# Editing a minibinder against sirohydrochlorin cobaltochelatase

Target, a cobaltochelatase sequence from Sporomusaceae: RIVAAYAHAKEKAFERIAIGRPLLYYMGQEEQPDDYLAVIEAIKSQLVKPDNSEALVFMGHGGVHPANAAYAVLQMKLEQAGFGHSYVYTVEGFPSFESVLEKLQKQQVRQVKLMPFMLVAGDHANNDMAGDEPDSAKSQLLAAGFEVEVQLAGLGENAAIQELYVQHLKDAIAHPGHKCHKR

Starting binder, 68 residues: GIERFFVTFAYDDDDDDDDFNNPVGPAAIEAELDDGKLVEPKLYFKDPDDDGDIDDLDNFSQYHRKFN

Predicted structure:
């Protein structure tokens, strides 16, 4: 919250506190940038097109907050950009793992690469995604007959993702005093 | 001169806790502007499932960007 950020800034003697927009924010409407396409470009080398039997499955965290609709928008943006065999599910929300598993089975996919769609690859990535228990995403995909490869690297390790955050920082400080549309 | 910024990343609803309302997890940047030029920002990313407080950057993973 802004209060916590303000307290931190005073403790560290920062001159200014600002709030930048999140990684997945603008959708390219009007003259706004398309933050979803920027992320897709940043991870493009890992993405999979529907021209072979391989799929990439991202695990996001998810939750009940309306901001988590961003995962569904990301899925649409991936498909529209030509990366139809790249899928997103969430541990605690929408889209579900079950919905992606169903899609994989219908699309004649044989090989799945699992990786987190999280800045930090922590407990969910090591256990819910890649763990050895039967309810992990890896275990469920293996049981369904897929070959599975796991990549345990968070988005925060990707230099292009880091650069997007630096750009969002620059945007926030370049428009000091820019009015905020409160609702 | 040198101007120091602290930036967090959140949706416009600024009174939210934001523990899990940022799809990819909490993020912050400490930045310095030296005569308007950005110098070596420090990026902080947090696993939202880490039970550490989001008010304490010691609970974040730190990344250091260098500009050439």
């Amino acid at each position: 919250r802004i209060v916590a950020a303000y307290a931190h800034a005073k403790e560290k003697a920062f001159e200014r506190i600002a709030i930048g927009r999140p990684l997945l924010y603008y959708m390219g409407q009007e003259e706004q940038p398309d933050d979803y396409l920027a992320v897709i470009e940043a991870i493009k080398s890992q993405l999979v097109k529907p021209d072979n039997s391989e799929a990439l499955v991202f695990m996001g965290h998810g939750g009940v907050h309306p901001a988590n609709a961003a995962y569904a928008v990301l899925q649409m943006k991936l498909e529209q950009a030509g990366f139809g065999h790249s899928y997103v599910y969430t541990v605690e929300g929408f889209p579900s793992f079950e919905s992606v598993l169903e899609k994989l089975q219908k699309q004649q996919v044989r090989q799945v690469k699992l990786m987190p769609f999280m800045l930090v690859a922590g407990d969910h990535a090591n256990n819910d995604m890649a763990g050895d228990e039967p309810d992990s995403a890896k275990s469920q995909l293996l049981a369904a007959g897929f070959e599975v490869e796991v990549q345990l690297a968070g988005l925060g390790e990707n230099a292009a993702i880091q650069e997007l955050y630096v750009q969002h920082l620059k945007d926030a400080i370049a428009h000091p005093g820019h009015k905020c549309h409160k609702r | 001169g040198i101007e120091r910024f602290f930036v967090t990343f959140a949706y416009d609803d600024d009174d939210d806790d934001d523990d899990f309302n940022n799809p990819v997890g909490p993020a912050a940047i400490e930045a310095e502007l030296d005569d308007g030029k950005l110098v070596e920002p420090k990026l902080y990313f947090k696993d939202p499932d880490d039970d550490g407080d989001i008010d304490d950057l010691d609970n974040f993973s730190q990344y250091h960007r260098k500009f050439n």

The binder's first strand pairs with the target strand Arg16–Gly20. Nearby, the target offers a helical face bearing Tyr165, Leu169 and Ile173, loops carrying Leu119 and several histidines, and a short helix around Tyr6. Every structure and binding outcome here is computed, not measured.

Each candidate edits the best design so far and is compared with it. Edited residues always belong to the binder.

## 1. Tyr11→Met

What happens when methionine replaces this tyrosine just past the first strand?

Prediction: The edit is neutral in silico and is not kept. Methionine retains the contacts with target Pro22, Tyr25 and Ala67 but loses a hydrogen bond to the target's Leu24 backbone, which therefore seems dispensable.

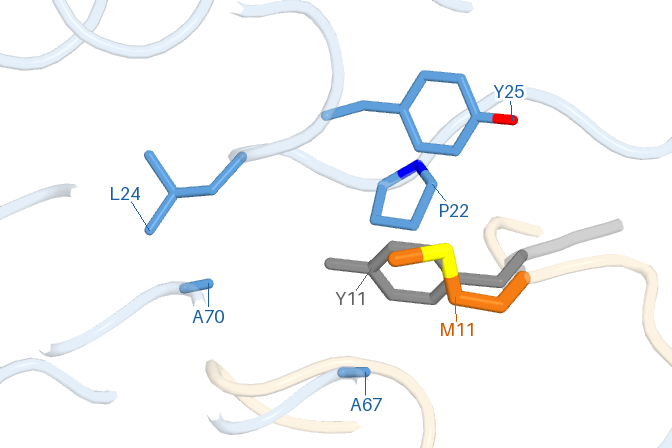
Tyr11→Met beside target Pro22, Leu24, Tyr25 and Ala67, with the old side chain gray, the new one orange and target residues blue. Throughout, dashed lines are the polar contacts of just the one model drawn; the description keeps to bonds found in a majority of the models.

## 2. Phe60→Tyr/Arg65→Leu

How does the binder fare with these two loop edits?

Prediction: It outperforms the start in silico and becomes the best design so far. Leu65 still lies against target Gln162, giving up arginine's hydrogen bond there and its salt bridge to Glu163. Exposed polar pairs often contribute little because water competes for them. Neither residue at binder position 60 holds a steady contact, while binder Asp13 newly reaches target His181. Neither edit can be credited alone.

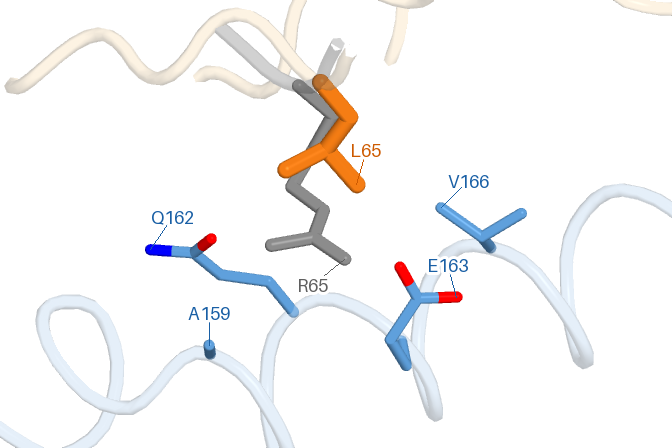
Arg65→Leu near target Gln162, Glu163 and Val166.

## 3. Phe9→Leu

Can leucine stand in for this ring on the first strand?

Prediction: The modelled interaction gets weaker. Phenylalanine touches target Gly20, Arg21, Tyr165 and His168, whereas leucine no longer reaches His168. The smaller side chain probably leaves the space underfilled.

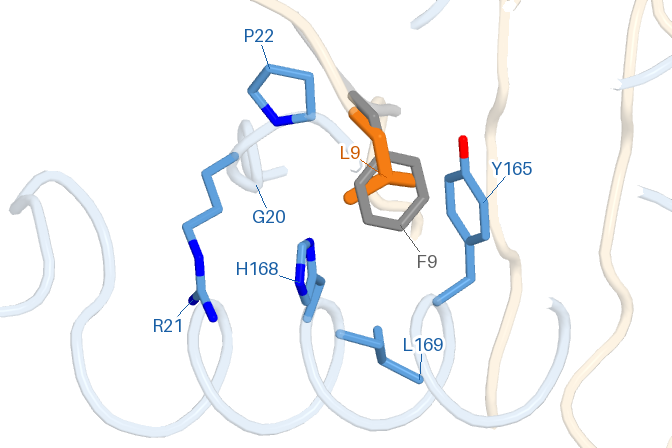
Phe9→Leu among target Gly20, Arg21, Tyr165 and His168.

## 4. Val7→Thr/Asp51→Ser

What follows from placing hydroxyls in the first strand and a loop?

Prediction: The pair is predicted to be deleterious. Threonine keeps valine's contacts with target Ala18 and Leu169, but a polar group may be costly between these nonpolar neighbours. Binder position 51 has no lasting contact either way, though an indirect effect remains possible.

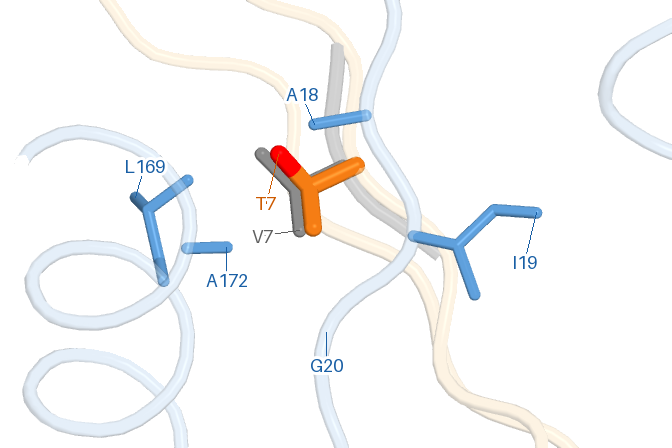
Val7→Thr beside target Ala18 and Leu169.

## 5. Glu3→Tyr/Pro23→Glu

How do a ring early in the first strand and an acid in a loop perform together?

Prediction: This candidate underperforms in silico. Tyr3 rests against target Glu15, which glutamate only grazed. Glu23 preserves the backbone hydrogen bond and packing with target Tyr71, but exchanges target Ala67 for Leu24. Losing proline's rigidity and nonpolar surface may outweigh any gain.

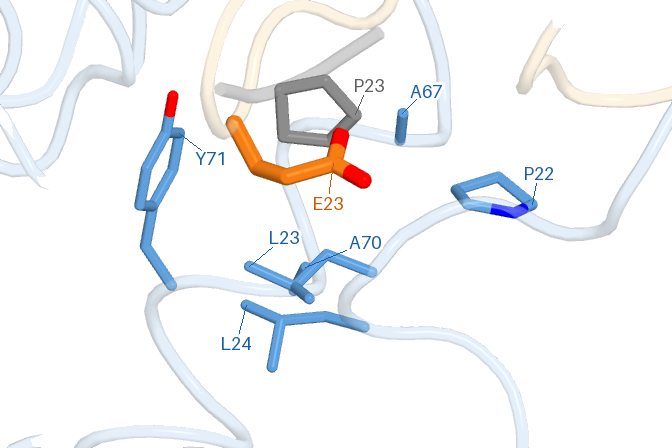
Pro23→Glu near target Leu24, Ala67 and Tyr71.

## 6. Pro26→Ala

What does alanine do at this loop position?

Prediction: The modelled interaction weakens. Both residues merely brush target Leu119, so local contacts do not explain the result. Proline may help hold the loop in shape.

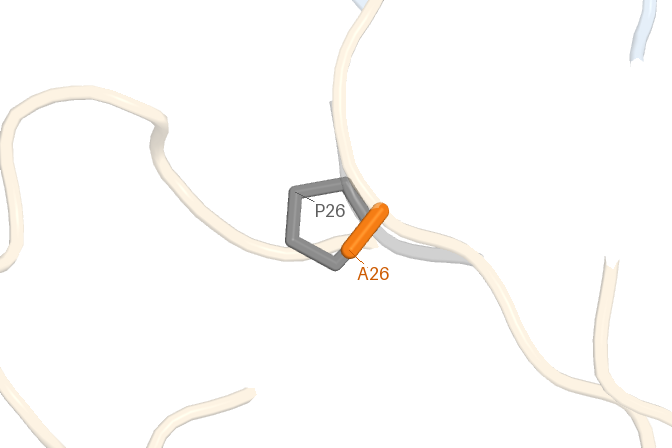
Pro26→Ala, with no target residue close enough to be drawn.

## 7. Val24→Ile/Phe45→Leu

What comes of enlarging a loop side chain while shrinking one on the fourth strand?

Prediction: The candidate underperforms by a wide margin in silico. Ile24 still meets target Leu23, Phe117 and Leu119, but loses Leu155 and the backbone hydrogen bond to Leu119. Leu45 keeps target Leu119 and Gly156 but loses Tyr165. Crowding at the first site or lost aromatic packing at the second could be responsible.

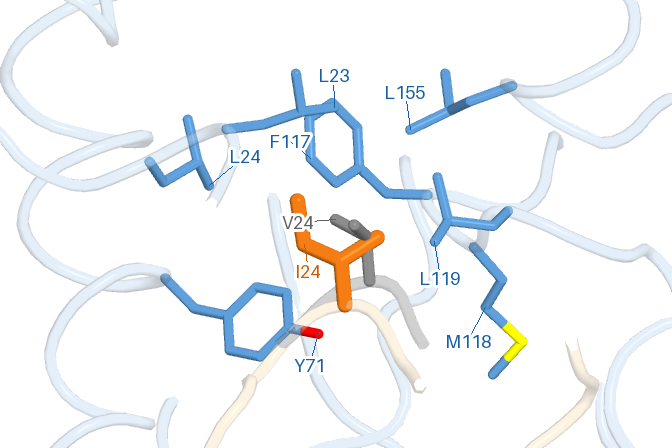
Val24→Ile among target Leu23, Phe117, Leu119 and Leu155.

## 8. Phe9→Trp/Pro48→Tyr

How are larger aromatics received in the first strand and a loop?

Prediction: Together they are deleterious in the model. Trp9 adds target Leu169 and replaces packing against Arg21 with a hydrogen bond to its backbone. Tyr48 engages target His61 and Met118, where proline only skimmed His61. However, binder Ala10 loses its backbone pairing with target Gly20, and binder Tyr11 leaves target Tyr25 and Ala67. The added bulk may displace the strand's end.

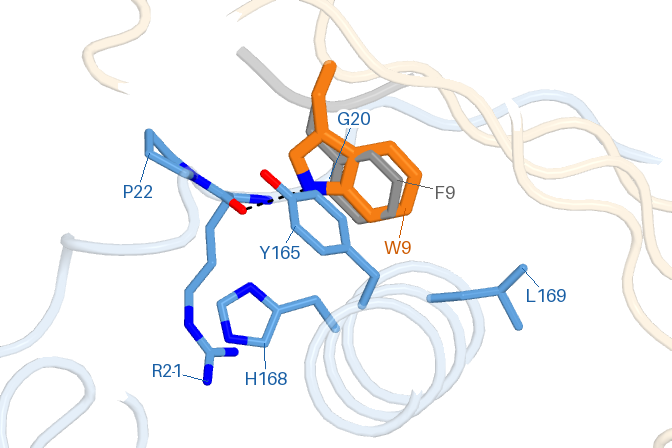
Phe9→Trp among target Gly20, Arg21, Tyr165, His168 and Leu169.

## 9. Phe5→Asp/Asp19→Leu

What if the first strand gains an acid while the binder's helix loses one?

Prediction: The modelled interaction gets much weaker. Phe5 lies against target Arg16 and Ile173, whereas aspartate hardly reaches Phe14 and Arg16. Binder Arg4 also loses its backbone pairing with target Arg16. Binder position 19 makes no steady contact before or after, so the missing ring is the likelier cause.

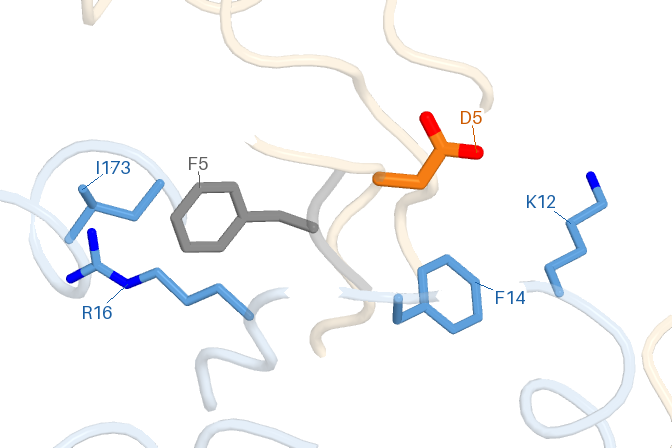
Phe5→Asp near target Phe14, Arg16 and Ile173.

## 10. Thr8→Ile

What is the effect of a nonpolar branched side chain at this first-strand position?

Prediction: The edit is predicted to be neutral and is set aside. The backbone bonds to target Ala18 and Gly20 persist, and new contacts with target Ile2 and Ala5 bring no net benefit. Threonine's hydroxyl appears unnecessary.

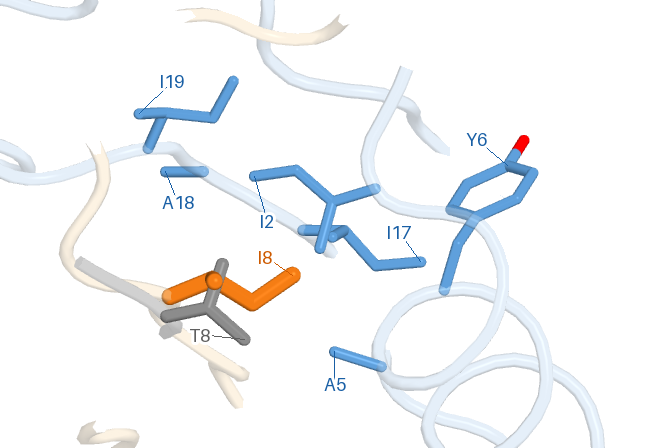
Thr8→Ile beside target Ile2, Ala5 and Ala18.

## 11. Leu38→Lys/Phe45→Ile

How do these edits on the third and fourth strands turn out?

Prediction: They are strongly deleterious in the model, which cannot place the binder reliably. Beforehand, Leu38 touches target Leu169 and Lys170, and Phe45 touches target Leu119, Gly156 and Tyr165. A positive charge near target Lys170 and the loss of a ring are both plausible liabilities, but the new contacts are unknown.

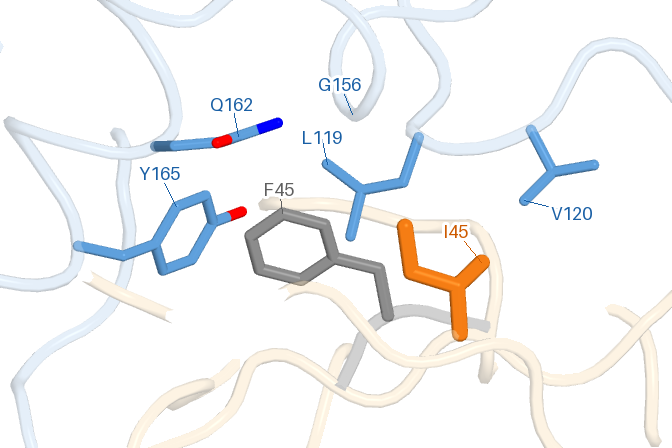
Phe45→Ile with target Leu119, Gly156 and Tyr165.

## 12. Leu33→Phe/Phe45→Met

What results from adding a ring to the second strand and removing one from the fourth?

Prediction: The pair underperforms in silico. Phe33 keeps target Ile173, and Met45 keeps target Leu119, Gly156 and Tyr165, although binder Leu38 loses target Lys170. Flexible methionine may fill the space less well than a flat ring, but every replacement of Phe45 comes with a second edit.

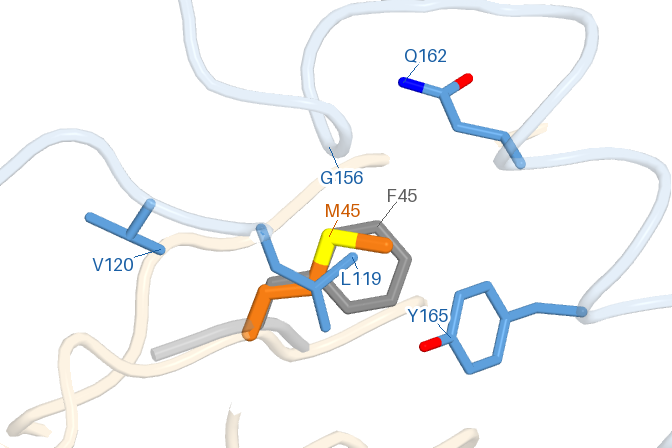
Phe45→Met among target Leu119, Gly156 and Tyr165.

## 13. Thr8→Ala/Lys46→Tyr

Where does trimming a first-strand side chain and adding a loop aromatic lead?

Prediction: The modelled interaction is far weaker. Ala8 retains the backbone bonds to target Ala18 and Gly20, and Tyr46, like lysine, only grazes target Val120. These contacts offer no explanation. Branched threonine and isoleucine favor strands more than alanine does, so the binder's own structure may suffer.

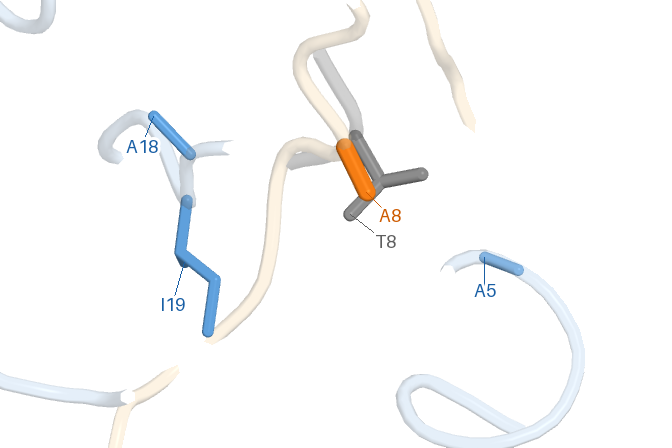
Thr8→Ala near target Ala5, Ala18 and Ile19.

## 14. Asp15→Val

What happens when valine interrupts the binder's aspartate-rich loop?

Prediction: The edit is predicted to be beneficial, giving a new best design so far. Aspartate has no steady contact, and valine only brushes target Ile2. Elsewhere, binder Phe20 gains target Ala5 and Tyr6, and binder Asp55 also meets that tyrosine. Removing a charge may let this region settle against the short helix. Binder Asp13 loses target His181, suggesting that contact is not essential.

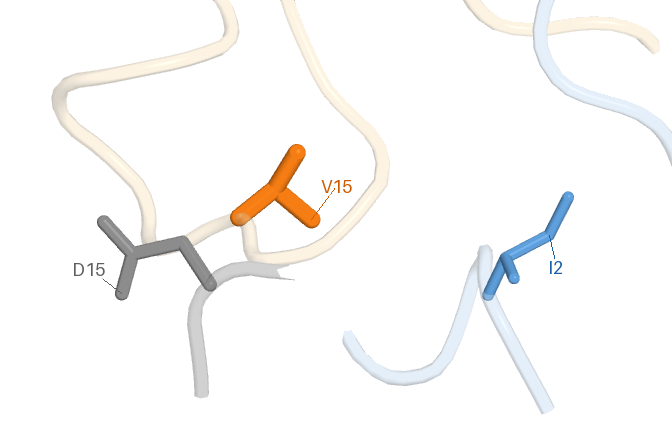
Asp15→Val near target Ile2, with the old binder superimposed on the new pose.

## 15. Asp55→Phe

How does an aromatic perform at this loop position?

Prediction: It underperforms in silico. Phenylalanine extends aspartate's contact with target Tyr6 to Ile2 and Ala5, but binder Phe20 loses Ala5 and Tyr6. The two binder rings may compete for the same surface.

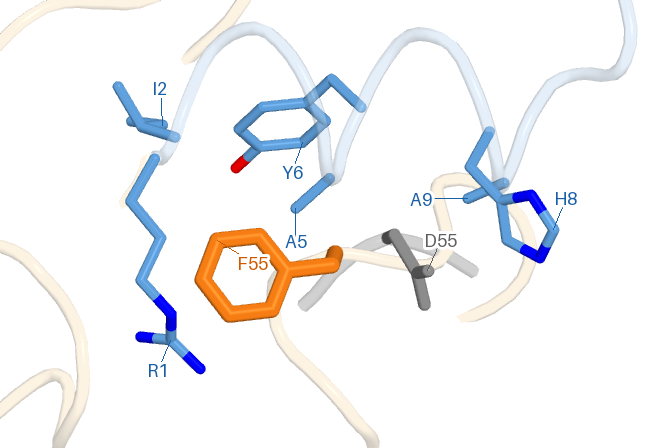
Asp55→Phe beside target Ile2, Ala5 and Tyr6.

## 16. Phe6→Met/Ala28→Ile

What do these edits on the first and second strands produce?

Prediction: The modelled interaction gets much weaker. Met6 keeps phenylalanine's contacts with target Tyr6, Phe14 and Ile17, along with the backbone pairing. Ile28 reaches target Tyr6, which alanine does not, while binder Phe20 loses target Ala5 and Tyr6. Lost aromatic packing and crowding could both contribute.

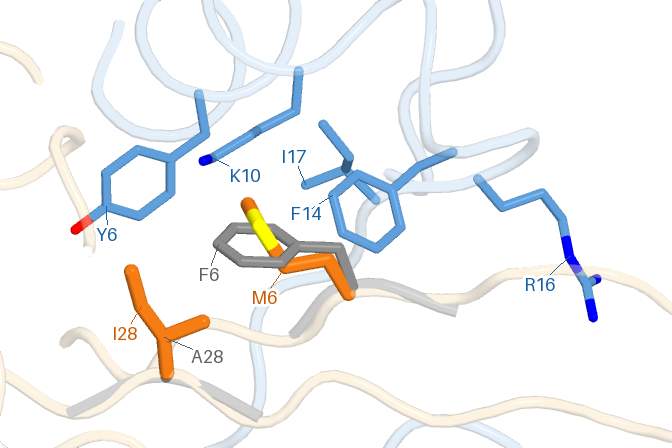
Phe6→Met/Ala28→Ile near target Tyr6, Phe14 and Ile17.

## 17. Asp55→Phe/Ser61→Thr

How does the loop phenylalanine fare alongside a fifth-strand threonine?

Prediction: The combination is predicted to be deleterious. Phe55 trades target Tyr6 for Ile2 and Ala5, and binder Phe20 and Ile54 also lose that tyrosine. Thr61, like serine, scarcely touches target Val120. Since Asp55→Phe underperforms alone, it probably accounts for the result.

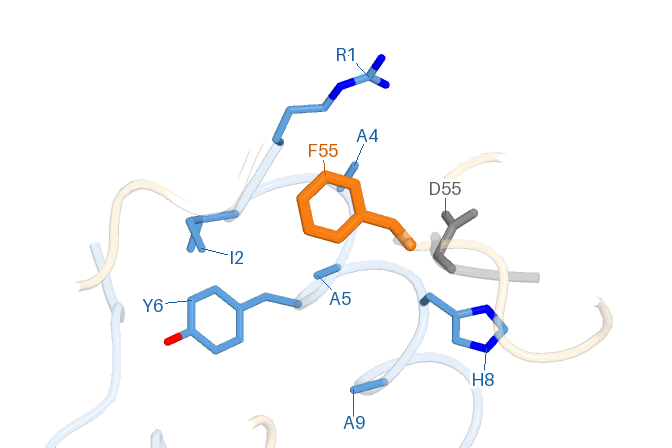
Asp55→Phe near target Ile2, Ala5 and Tyr6.

## 18. Phe6→Met/Thr8→Ile

What is the outcome of combining these two first-strand edits?

Prediction: The candidate underperforms in silico. Met6 retains its partners, and Ile8 adds target Ile2 and Ile17 to its contact with Tyr6. However, binder Arg4 loses its backbone pairing with target Arg16. Thr8→Ile is neutral on an earlier design, so suspicion falls on methionine, which may fit less snugly than a ring.

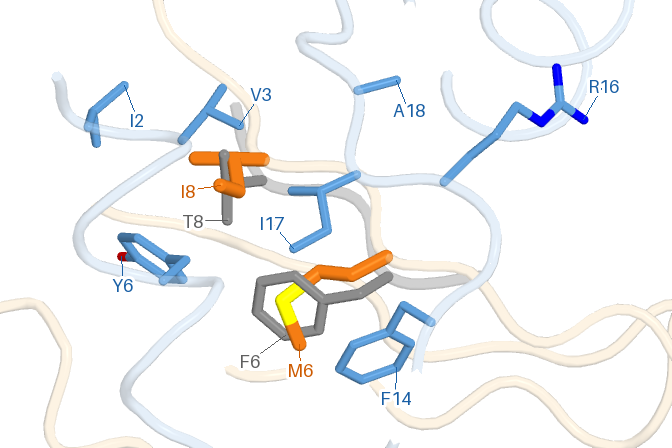
Phe6→Met/Thr8→Ile among target Ile2, Tyr6, Phe14 and Ile17.

## The resulting design

The overall best is candidate 14, carrying Asp15→Val/Phe60→Tyr/Arg65→Leu. It far outperforms the start in silico, and its interface is predicted with confidence.

Final sequence: GIERFFVTFAYDDDVDDDDFNNPVGPAAIEAELDDGKLVEPKLYFKDPDDDGDIDDLDNYSQYHLKFN

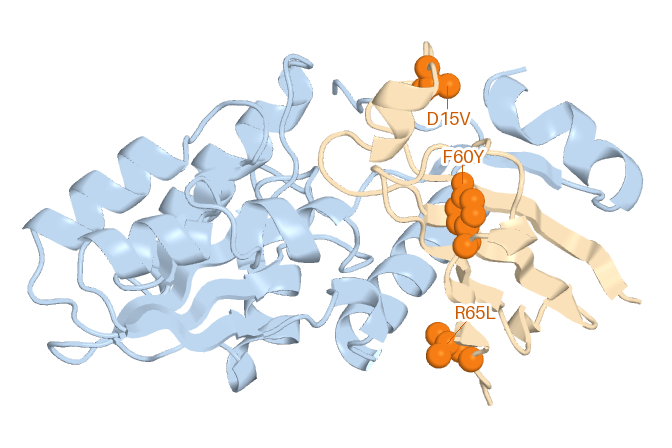
The final complex, with the target pale blue, the binder pale orange and side chains that differ from the start as orange spheres.

## What this target wants

The predictions favor a binder strand paired along target Glu15–Gly20, with nonpolar side chains on both faces. Binder Phe9 has the clearest support, fitting against target Tyr165 and His168. Evidence from paired edits also favors binder Phe5 by target Ile173, Phe6 by target Phe14, and Val7 by target Leu169. Binder position 8 accepts threonine or isoleucine.

Beyond that strand, paired edits suggest keeping binder Val24 and Phe45 around target Leu119, Leu38 against target Leu169, and Pro23 against target Tyr71. The models also prefer proline at binder position 26 and valine over aspartate at 15, while the salt bridge from position 65 appears expendable.

The predictions argue against polar groups in the nonpolar contacts, against replacing the central rings, and against bulk that pushes binder Phe20 away from target Ala5 and Tyr6, even when that bulk makes new contacts of its own.